The target is a HicB-like antitoxin of toxin-antitoxin system domain-containing protein, and its sequence is: MDIISFPVLISKEGKWFVACCPMLDIATQGRTEEEVKENMADLIEEYMQDQNTEKPDWESILSTSVTMTSIPVNIRGVYRGTKTSPSITT
The binder is a nanobody, numbered sequentially along the chain, and its starting sequence is: QVKLQESGGGLVQPGGSLRLSCASSVPLFRFIAMGWYRQAPGKQRELVAGIEMADITNYADSVKGRFTISRDDAKNTVFLQMNSLTTEDTAVYYCNAVPARPGSGYDYWGQGTQVTVSS
Nothing here is measured in a lab: the structures are computed, and each effect is called from how a structure prediction model rates the interface.

The first design carries Pro102→Lys, in CDR3. Scoring Pro102→Lys suggests better binding to the target than the starting design, so it becomes the incumbent. Pro102 rests against target residues Asp25 and Ile26. Lys102 keeps the contact with Asp25 and adds a backbone-to-backbone hydrogen bond there, while the neighboring Arg101 loses its salt bridge with target Asp50. A positive side chain probably suits the surroundings of an acidic residue better than proline does, although no salt bridge to Asp25 is modelled.

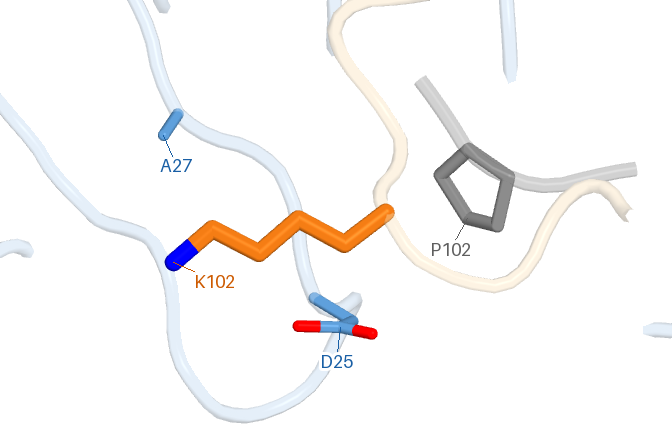
Pro102→Lys in close-up, with the old side chain gray, the new one orange and target residues Asp25 and Ala27 blue; the old binder is laid onto the new pose. Here and below, any dashes link polar atoms that lie close in one sampled model; the description keeps to bonds found in a majority of the models.

The next design combines Asp55→Tyr in CDR2 with Arg101→Thr in CDR3. Against the incumbent, the pair is predicted to be far worse, and the incumbent stays. Asp55 hydrogen-bonds to target Trp16 and lies against it. The Arg101 side chain bonds to the backbone of target Leu24 and covers Ile26 and Tyr47. The model finds no reliable placement for the new pair. Threonine is probably too short to replace arginine's reach, but the two effects cannot be separated.

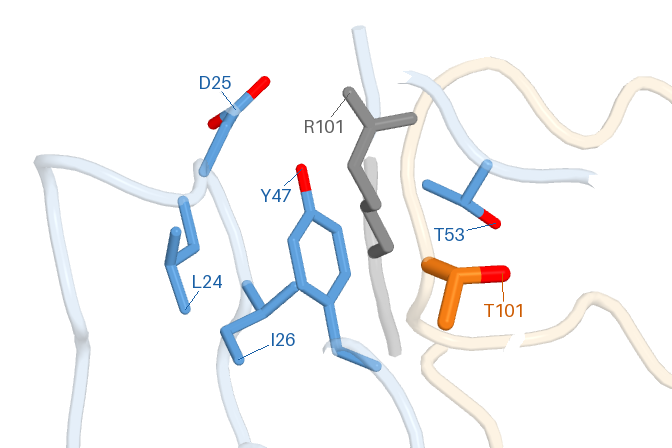
Arg101→Thr in close-up, with target residues Leu24, Asp25, Ile26, Tyr47 and Thr53.

Ala100→Tyr changes a small CDR3 residue. For Ala100→Tyr, predicted binding to the target is far lower, and the design is dropped. Ala100 shares a backbone-to-backbone hydrogen bond with target Ala27 and touches Leu43. With tyrosine there, the predicted complex is too uncertain to read contacts from. The likely problem is bulk: a large ring has to fit where a methyl group sat.

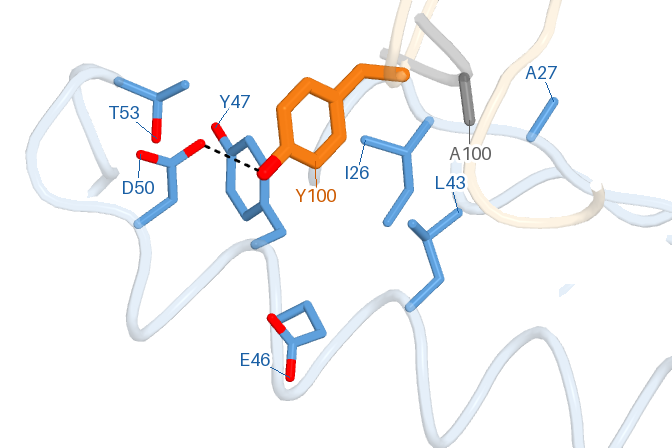
Ala100→Tyr in close-up, with target residues Ile26, Ala27, Leu43 and Tyr47 among those drawn.

Phe29→Val and Ile32→Val are made together in CDR1. Scoring the pair suggests far poorer binding to the target, so the incumbent is unchanged. The backbone of Phe29 hydrogen-bonds to target Thr28, and its ring covers Asn39, Asp42 and Leu43; Ile32 sits against Ala27. The paired variant gives no dependable pose. Both valines are smaller than what they replace, so lost hydrophobic contact is a plausible reason, with the share of each unknown.

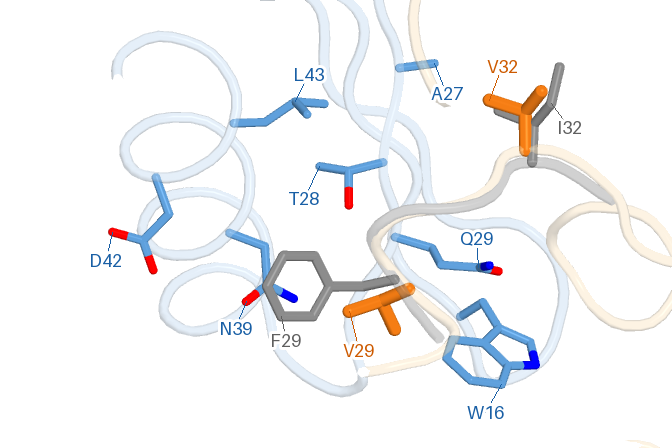
Phe29→Val and Ile32→Val in close-up, with target residues Ala27, Thr28, Asn39, Asp42 and Leu43 among those drawn.

Asp55→Asn tests the CDR2 acid by itself. Against the incumbent, Asp55→Asn is predicted to be worse, and it is not kept. Asp55 holds target Trp16 by a hydrogen bond and by contact, and in the starting design it also forms a salt bridge with Lys15. The asparagine version has no trustworthy pose. Asparagine is nearly the same size but uncharged, so the negative charge near Lys15 probably matters.

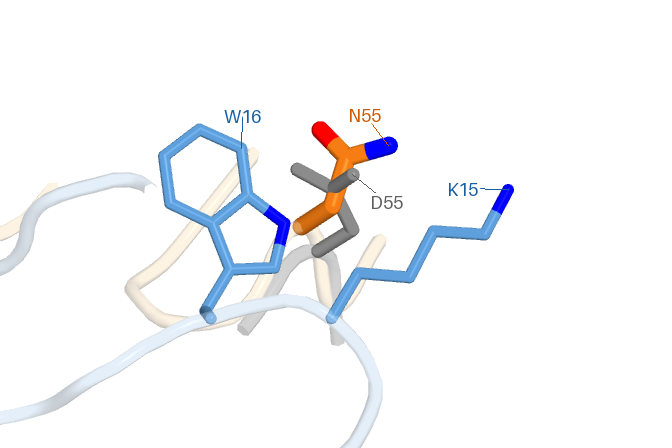
Asp55→Asn in close-up, with target residues Lys15 and Trp16.

Phe29→Leu is a single substitution in CDR1. For Phe29→Leu, predicted binding to the target is far lower, and the incumbent remains. The phenylalanine covers target Asn39, Asp42 and Leu43 while its backbone bonds to Thr28. The model cannot place the leucine variant with confidence. Leucine is still greasy, so hydrophobicity alone is apparently not enough; the broad, flat aromatic ring is the likelier requirement.

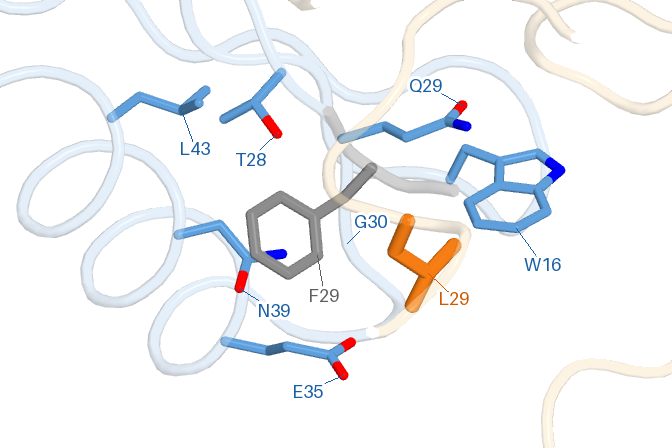
Phe29→Leu in close-up, with target residues Thr28, Asn39 and Leu43 among those drawn.

Ala54→Tyr in CDR2 is paired with Ala100→Met in CDR3. Scoring the pair suggests far poorer binding to the target, and the design is set aside. Ala54 offers its backbone to target Gln29, while Ala100 bonds backbone to backbone with Ala27 and touches Leu43. No clear interface is predicted after the change. Both replacements are much larger than alanine, which may crowd the contact, but either could be responsible.

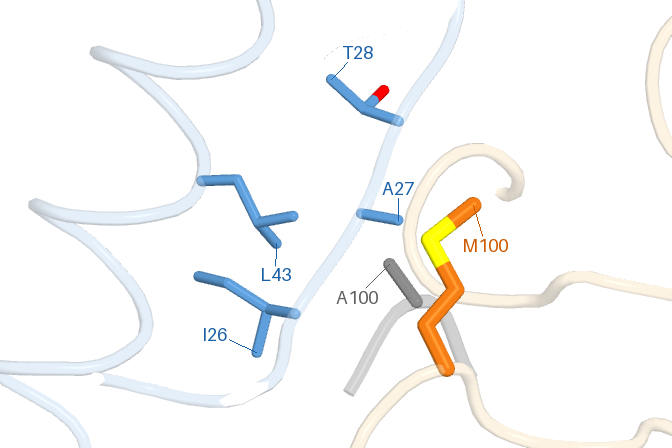
Ala100→Met in close-up, with target residues Ile26, Ala27, Thr28 and Leu43.

Ile32→Arg in CDR1 comes with Gly103→Ser in CDR3. Against the incumbent, the pair is predicted to be better, and it becomes the new incumbent. Ile32 merely rests on target Ala27. The Arg32 side chain instead forms a salt bridge with Asp25 and a hydrogen bond to that residue's backbone. Ser103 keeps the backbone hydrogen bond to Asp25 that Gly103 makes, and Phe29 loses contact with Asp42. The new charge pairing is a reasonable explanation, though the substitutions are not tested apart here.

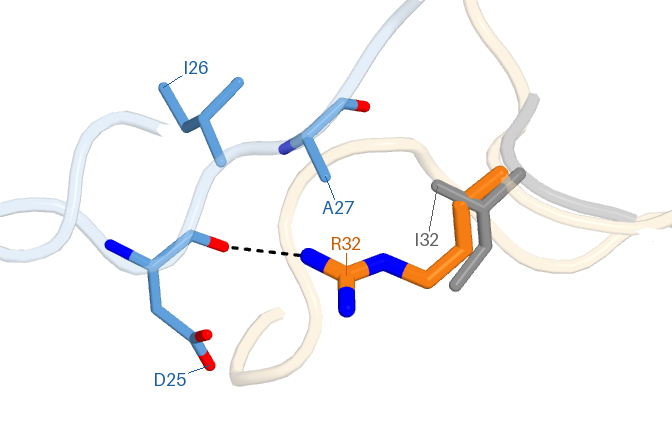
Ile32→Arg in close-up, with target residues Asp25, Ile26 and Ala27.

Arg30→Glu reverses a charge in CDR1. For Arg30→Glu, predicted binding to the target is lower, and the incumbent is retained. Arg30 forms salt bridges with target Asp42 and Glu46 and lies on Leu43. Glu30 keeps only the Leu43 contact and sits close to Glu46. Two negative charges placed near each other should repel, which fits the result.

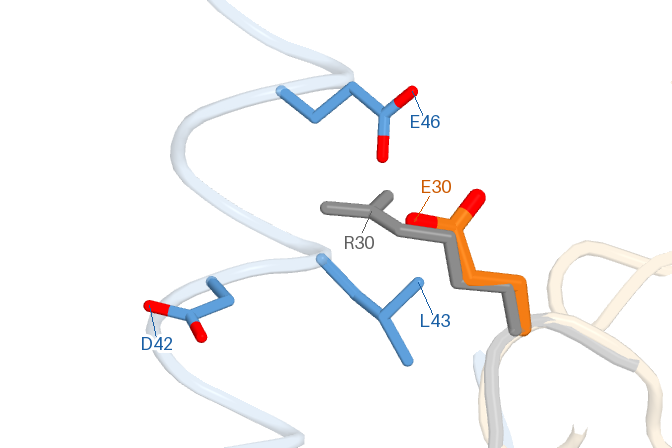
Arg30→Glu in close-up, with target residues Asp42, Leu43 and Glu46.

Phe29→Ile and Arg30→Asn are neighboring CDR1 substitutions made together. Scoring the pair suggests far poorer binding to the target, so neither is carried forward. Phe29 covers target Asn39 and Leu43 and bonds through its backbone to Thr28; Arg30 pairs with Asp42 and Glu46. The variant's pose is unreliable. The pair removes both an aromatic ring and a positive charge, and either loss could hurt.

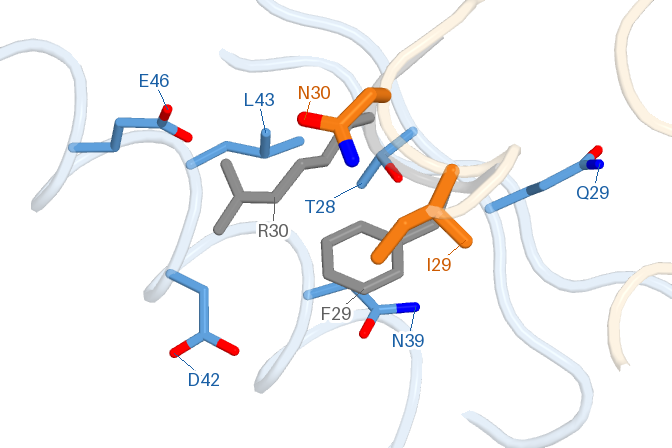
Phe29→Ile and Arg30→Asn in close-up, with target residues Thr28, Asn39, Asp42, Leu43 and Glu46 among those drawn.

Asp55→Lys in CDR2 is combined with Ser103→Asn in CDR3. Against the incumbent, the pair is predicted to be far worse, and the incumbent stands. Asp55 bonds to target Trp16 and lies against it, while the backbone of Ser103 bonds to Asp25. Neither contact can be traced in the variant, whose pose is not credible. Lysine puts a positive charge where target Lys15 is nearby, a likely source of repulsion, but the part played by asparagine is unknown.

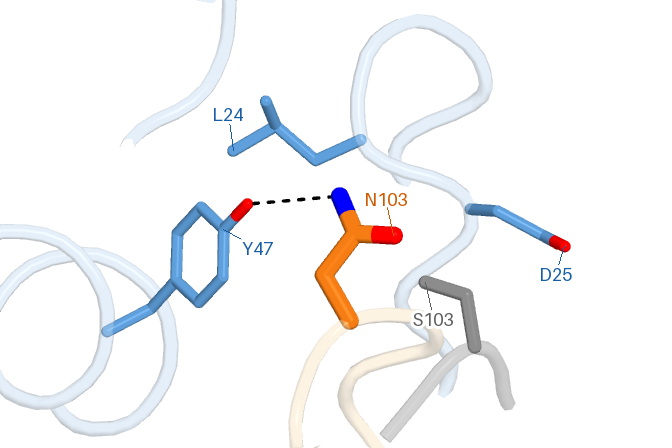
Ser103→Asn in close-up, with target residues Leu24, Asp25 and Tyr47.

Met53→Gln alters a CDR2 side chain. For Met53→Gln, predicted binding to the target is far lower, and the design is not adopted. Met53 reaches across target Val18, Ala27, Thr28 and Gln29. The glutamine version yields no firm pose. Glutamine is similar in length but polar, so it probably pays a cost for being buried against Val18 and Ala27.

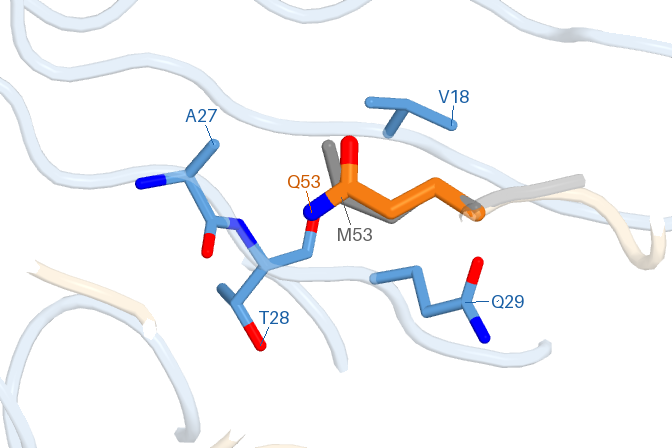
Met53→Gln in close-up, with target residues Val18, Ala27, Thr28 and Gln29.

Arg101→Tyr returns to the CDR3 arginine. Scoring Arg101→Tyr suggests better binding to the target, and this design becomes the incumbent. Arg101 touches target Ile26 and Tyr47. Tyr101 touches both as well as Leu43, Glu46 and Thr53, and hydrogen-bonds to Asp50, which Ser103 now also reaches. In exchange, Arg30 loses its Asp42 salt bridge and Leu43 contact, and Lys102 loses its backbone bond to Asp25. An aromatic ring with a polar tip plausibly suits this mixed patch.

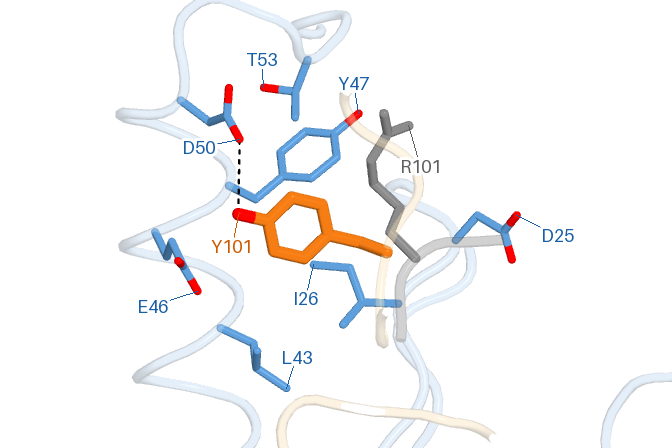
Arg101→Tyr in close-up, with target residues Ile26, Leu43, Glu46, Tyr47, Asp50 and Thr53 among those drawn.

Arg30→Phe swaps charge for an aromatic ring in CDR1. Against the incumbent, Arg30→Phe is predicted to be far worse, and it goes no further. Arg30 has a salt bridge with target Glu46. Phe30 lies against Leu43 and Glu46 instead, and Tyr101 gains contact with Asp50. The added contact does not appear to compensate for losing a positive charge beside an acid.

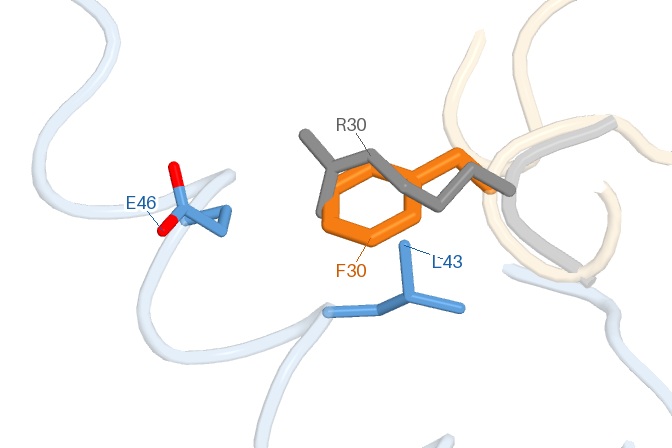
Arg30→Phe in close-up, with target residues Leu43 and Glu46.

Ala54→Lys in CDR2 is joined by Ser103→Pro in CDR3. For this pair, predicted binding to the target is far lower, and the incumbent holds. Lys54 keeps the backbone bond to target Gln29, forms a salt bridge with Glu13 and touches Trp16 and Val18. Arg30 also regains Asp42 and Leu43. However, Pro103 touches Thr53 without the hydrogen bond Ser103 makes to Asp50, and Arg32 loses both its links to Asp25. Those losses may outweigh the gains, but the contacts do not settle which substitution is at fault.

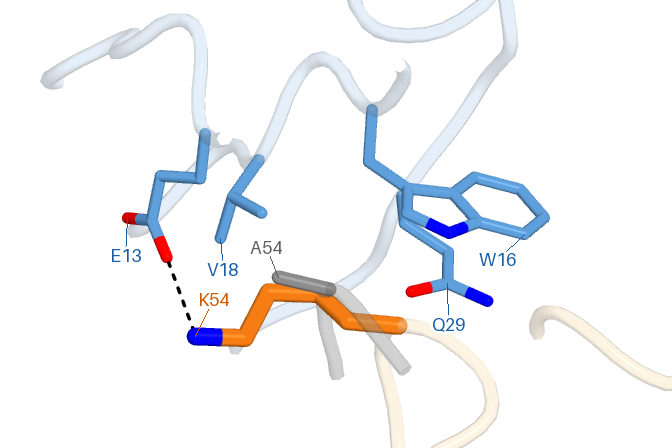
Ala54→Lys in close-up, with target residues Glu13, Trp16, Val18 and Gln29.

Phe29→Tyr adds a hydroxyl to the CDR1 ring. Scoring Phe29→Tyr suggests poorer binding to the target, and phenylalanine stays. Tyr29 keeps the contacts with target Thr28, Asn39 and Leu43 and gains a hydrogen bond to Asp42; Arg30 also gains contacts. Arg32 loses its salt bridge with Asp25, which may contribute, but the contacts otherwise look favorable and do not really explain the drop.

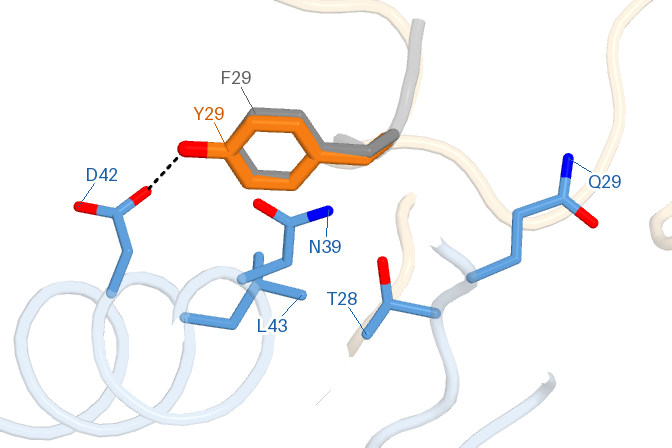
Phe29→Tyr in close-up, with target residues Thr28, Asn39, Asp42 and Leu43 among those drawn.

Phe29→Ile in CDR1 is tried with Asp55→Met in CDR2. Against the incumbent, the pair is predicted to be far worse, and it is rejected. Ile29 keeps its backbone bond to target Thr28 and its contact with Asn39 but no longer touches Leu43. Met55 still lies on Trp16, without the hydrogen bond to it or the salt bridge with Lys15. Loss of the ring and loss of the acid both fit, and their shares remain unresolved.

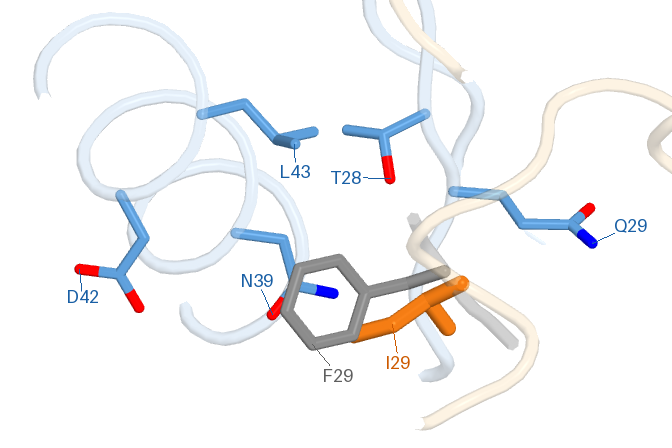
Phe29→Ile in close-up, with target residues Thr28, Asn39, Asp42 and Leu43 among those drawn.

Arg32→Tyr replaces the CDR1 arginine alone. For Arg32→Tyr, predicted binding to the target is far lower, and the incumbent is kept. The Arg32 side chain forms a salt bridge with target Asp25 and a hydrogen bond to its backbone. The tyrosine variant has no pose clear enough to interpret. Tyrosine lacks the positive charge that pairs with Asp25, the likeliest reason for the decline.

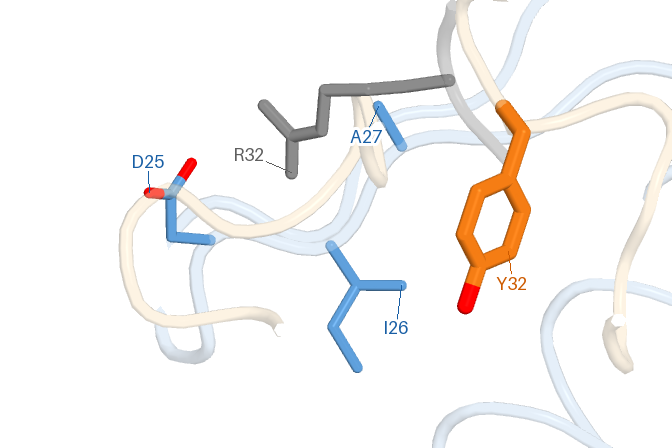
Arg32→Tyr in close-up, with target residues Asp25, Ile26 and Ala27; the variant is laid onto the earlier design's pose.

The overall best is the design that brought in Arg101→Tyr, which also carries Ile32→Arg, Pro102→Lys and Gly103→Ser. It is predicted to bind far better than the starting nanobody, with moderate confidence in its modelled interface, and its sequence is: QVKLQESGGGLVQPGGSLRLSCASSVPLFRFRAMGWYRQAPGKQRELVAGIEMADITNYADSVKGRFTISRDDAKNTVFLQMNSLTTEDTAVYYCNAVPAYKSSGYDYWGQGTQVTVSS

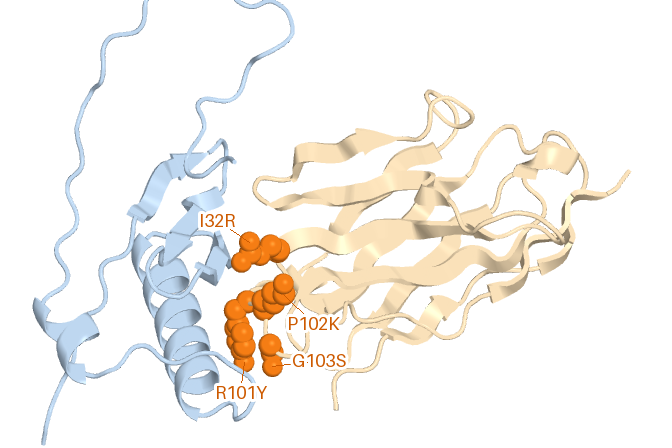
The whole final complex, with the target pale blue, the binder pale orange and the side chains that differ from the start shown as orange spheres.

For this target, the predictions favor a binder that matches charge at the edges and keeps a well-fitted hydrophobic contact between them. In CDR1, position 29 wants phenylalanine: leucine and tyrosine each fail alone, and valine and isoleucine fail in pairs. Positions 30 and 32 favor arginine, facing target Glu46 and Asp25; avoid an acid or a plain aromatic at 30, and tyrosine at 32. The gain on introducing Arg32 is shared with Ser103.

In CDR2, Met53 suits the patch around Val18 and Ala27 better than polar glutamine does. Asp55 should stay acidic beside Lys15 and Trp16, since even asparagine is predicted to be worse. Ala54 is best left small for now, though its larger replacements were only tried alongside other changes.

In CDR3, Ala100 should remain small, as tyrosine alone is predicted to cost a great deal. Position 101 favors tyrosine, which combines broad contact with a hydrogen bond to Asp50, and position 102 favors lysine over proline. Serine is acceptable at 103, while the doubts about asparagine and proline there rest on paired changes. Above all, new contacts are not enough if they disturb the pairing with Asp25 or leave an acid on the target unanswered.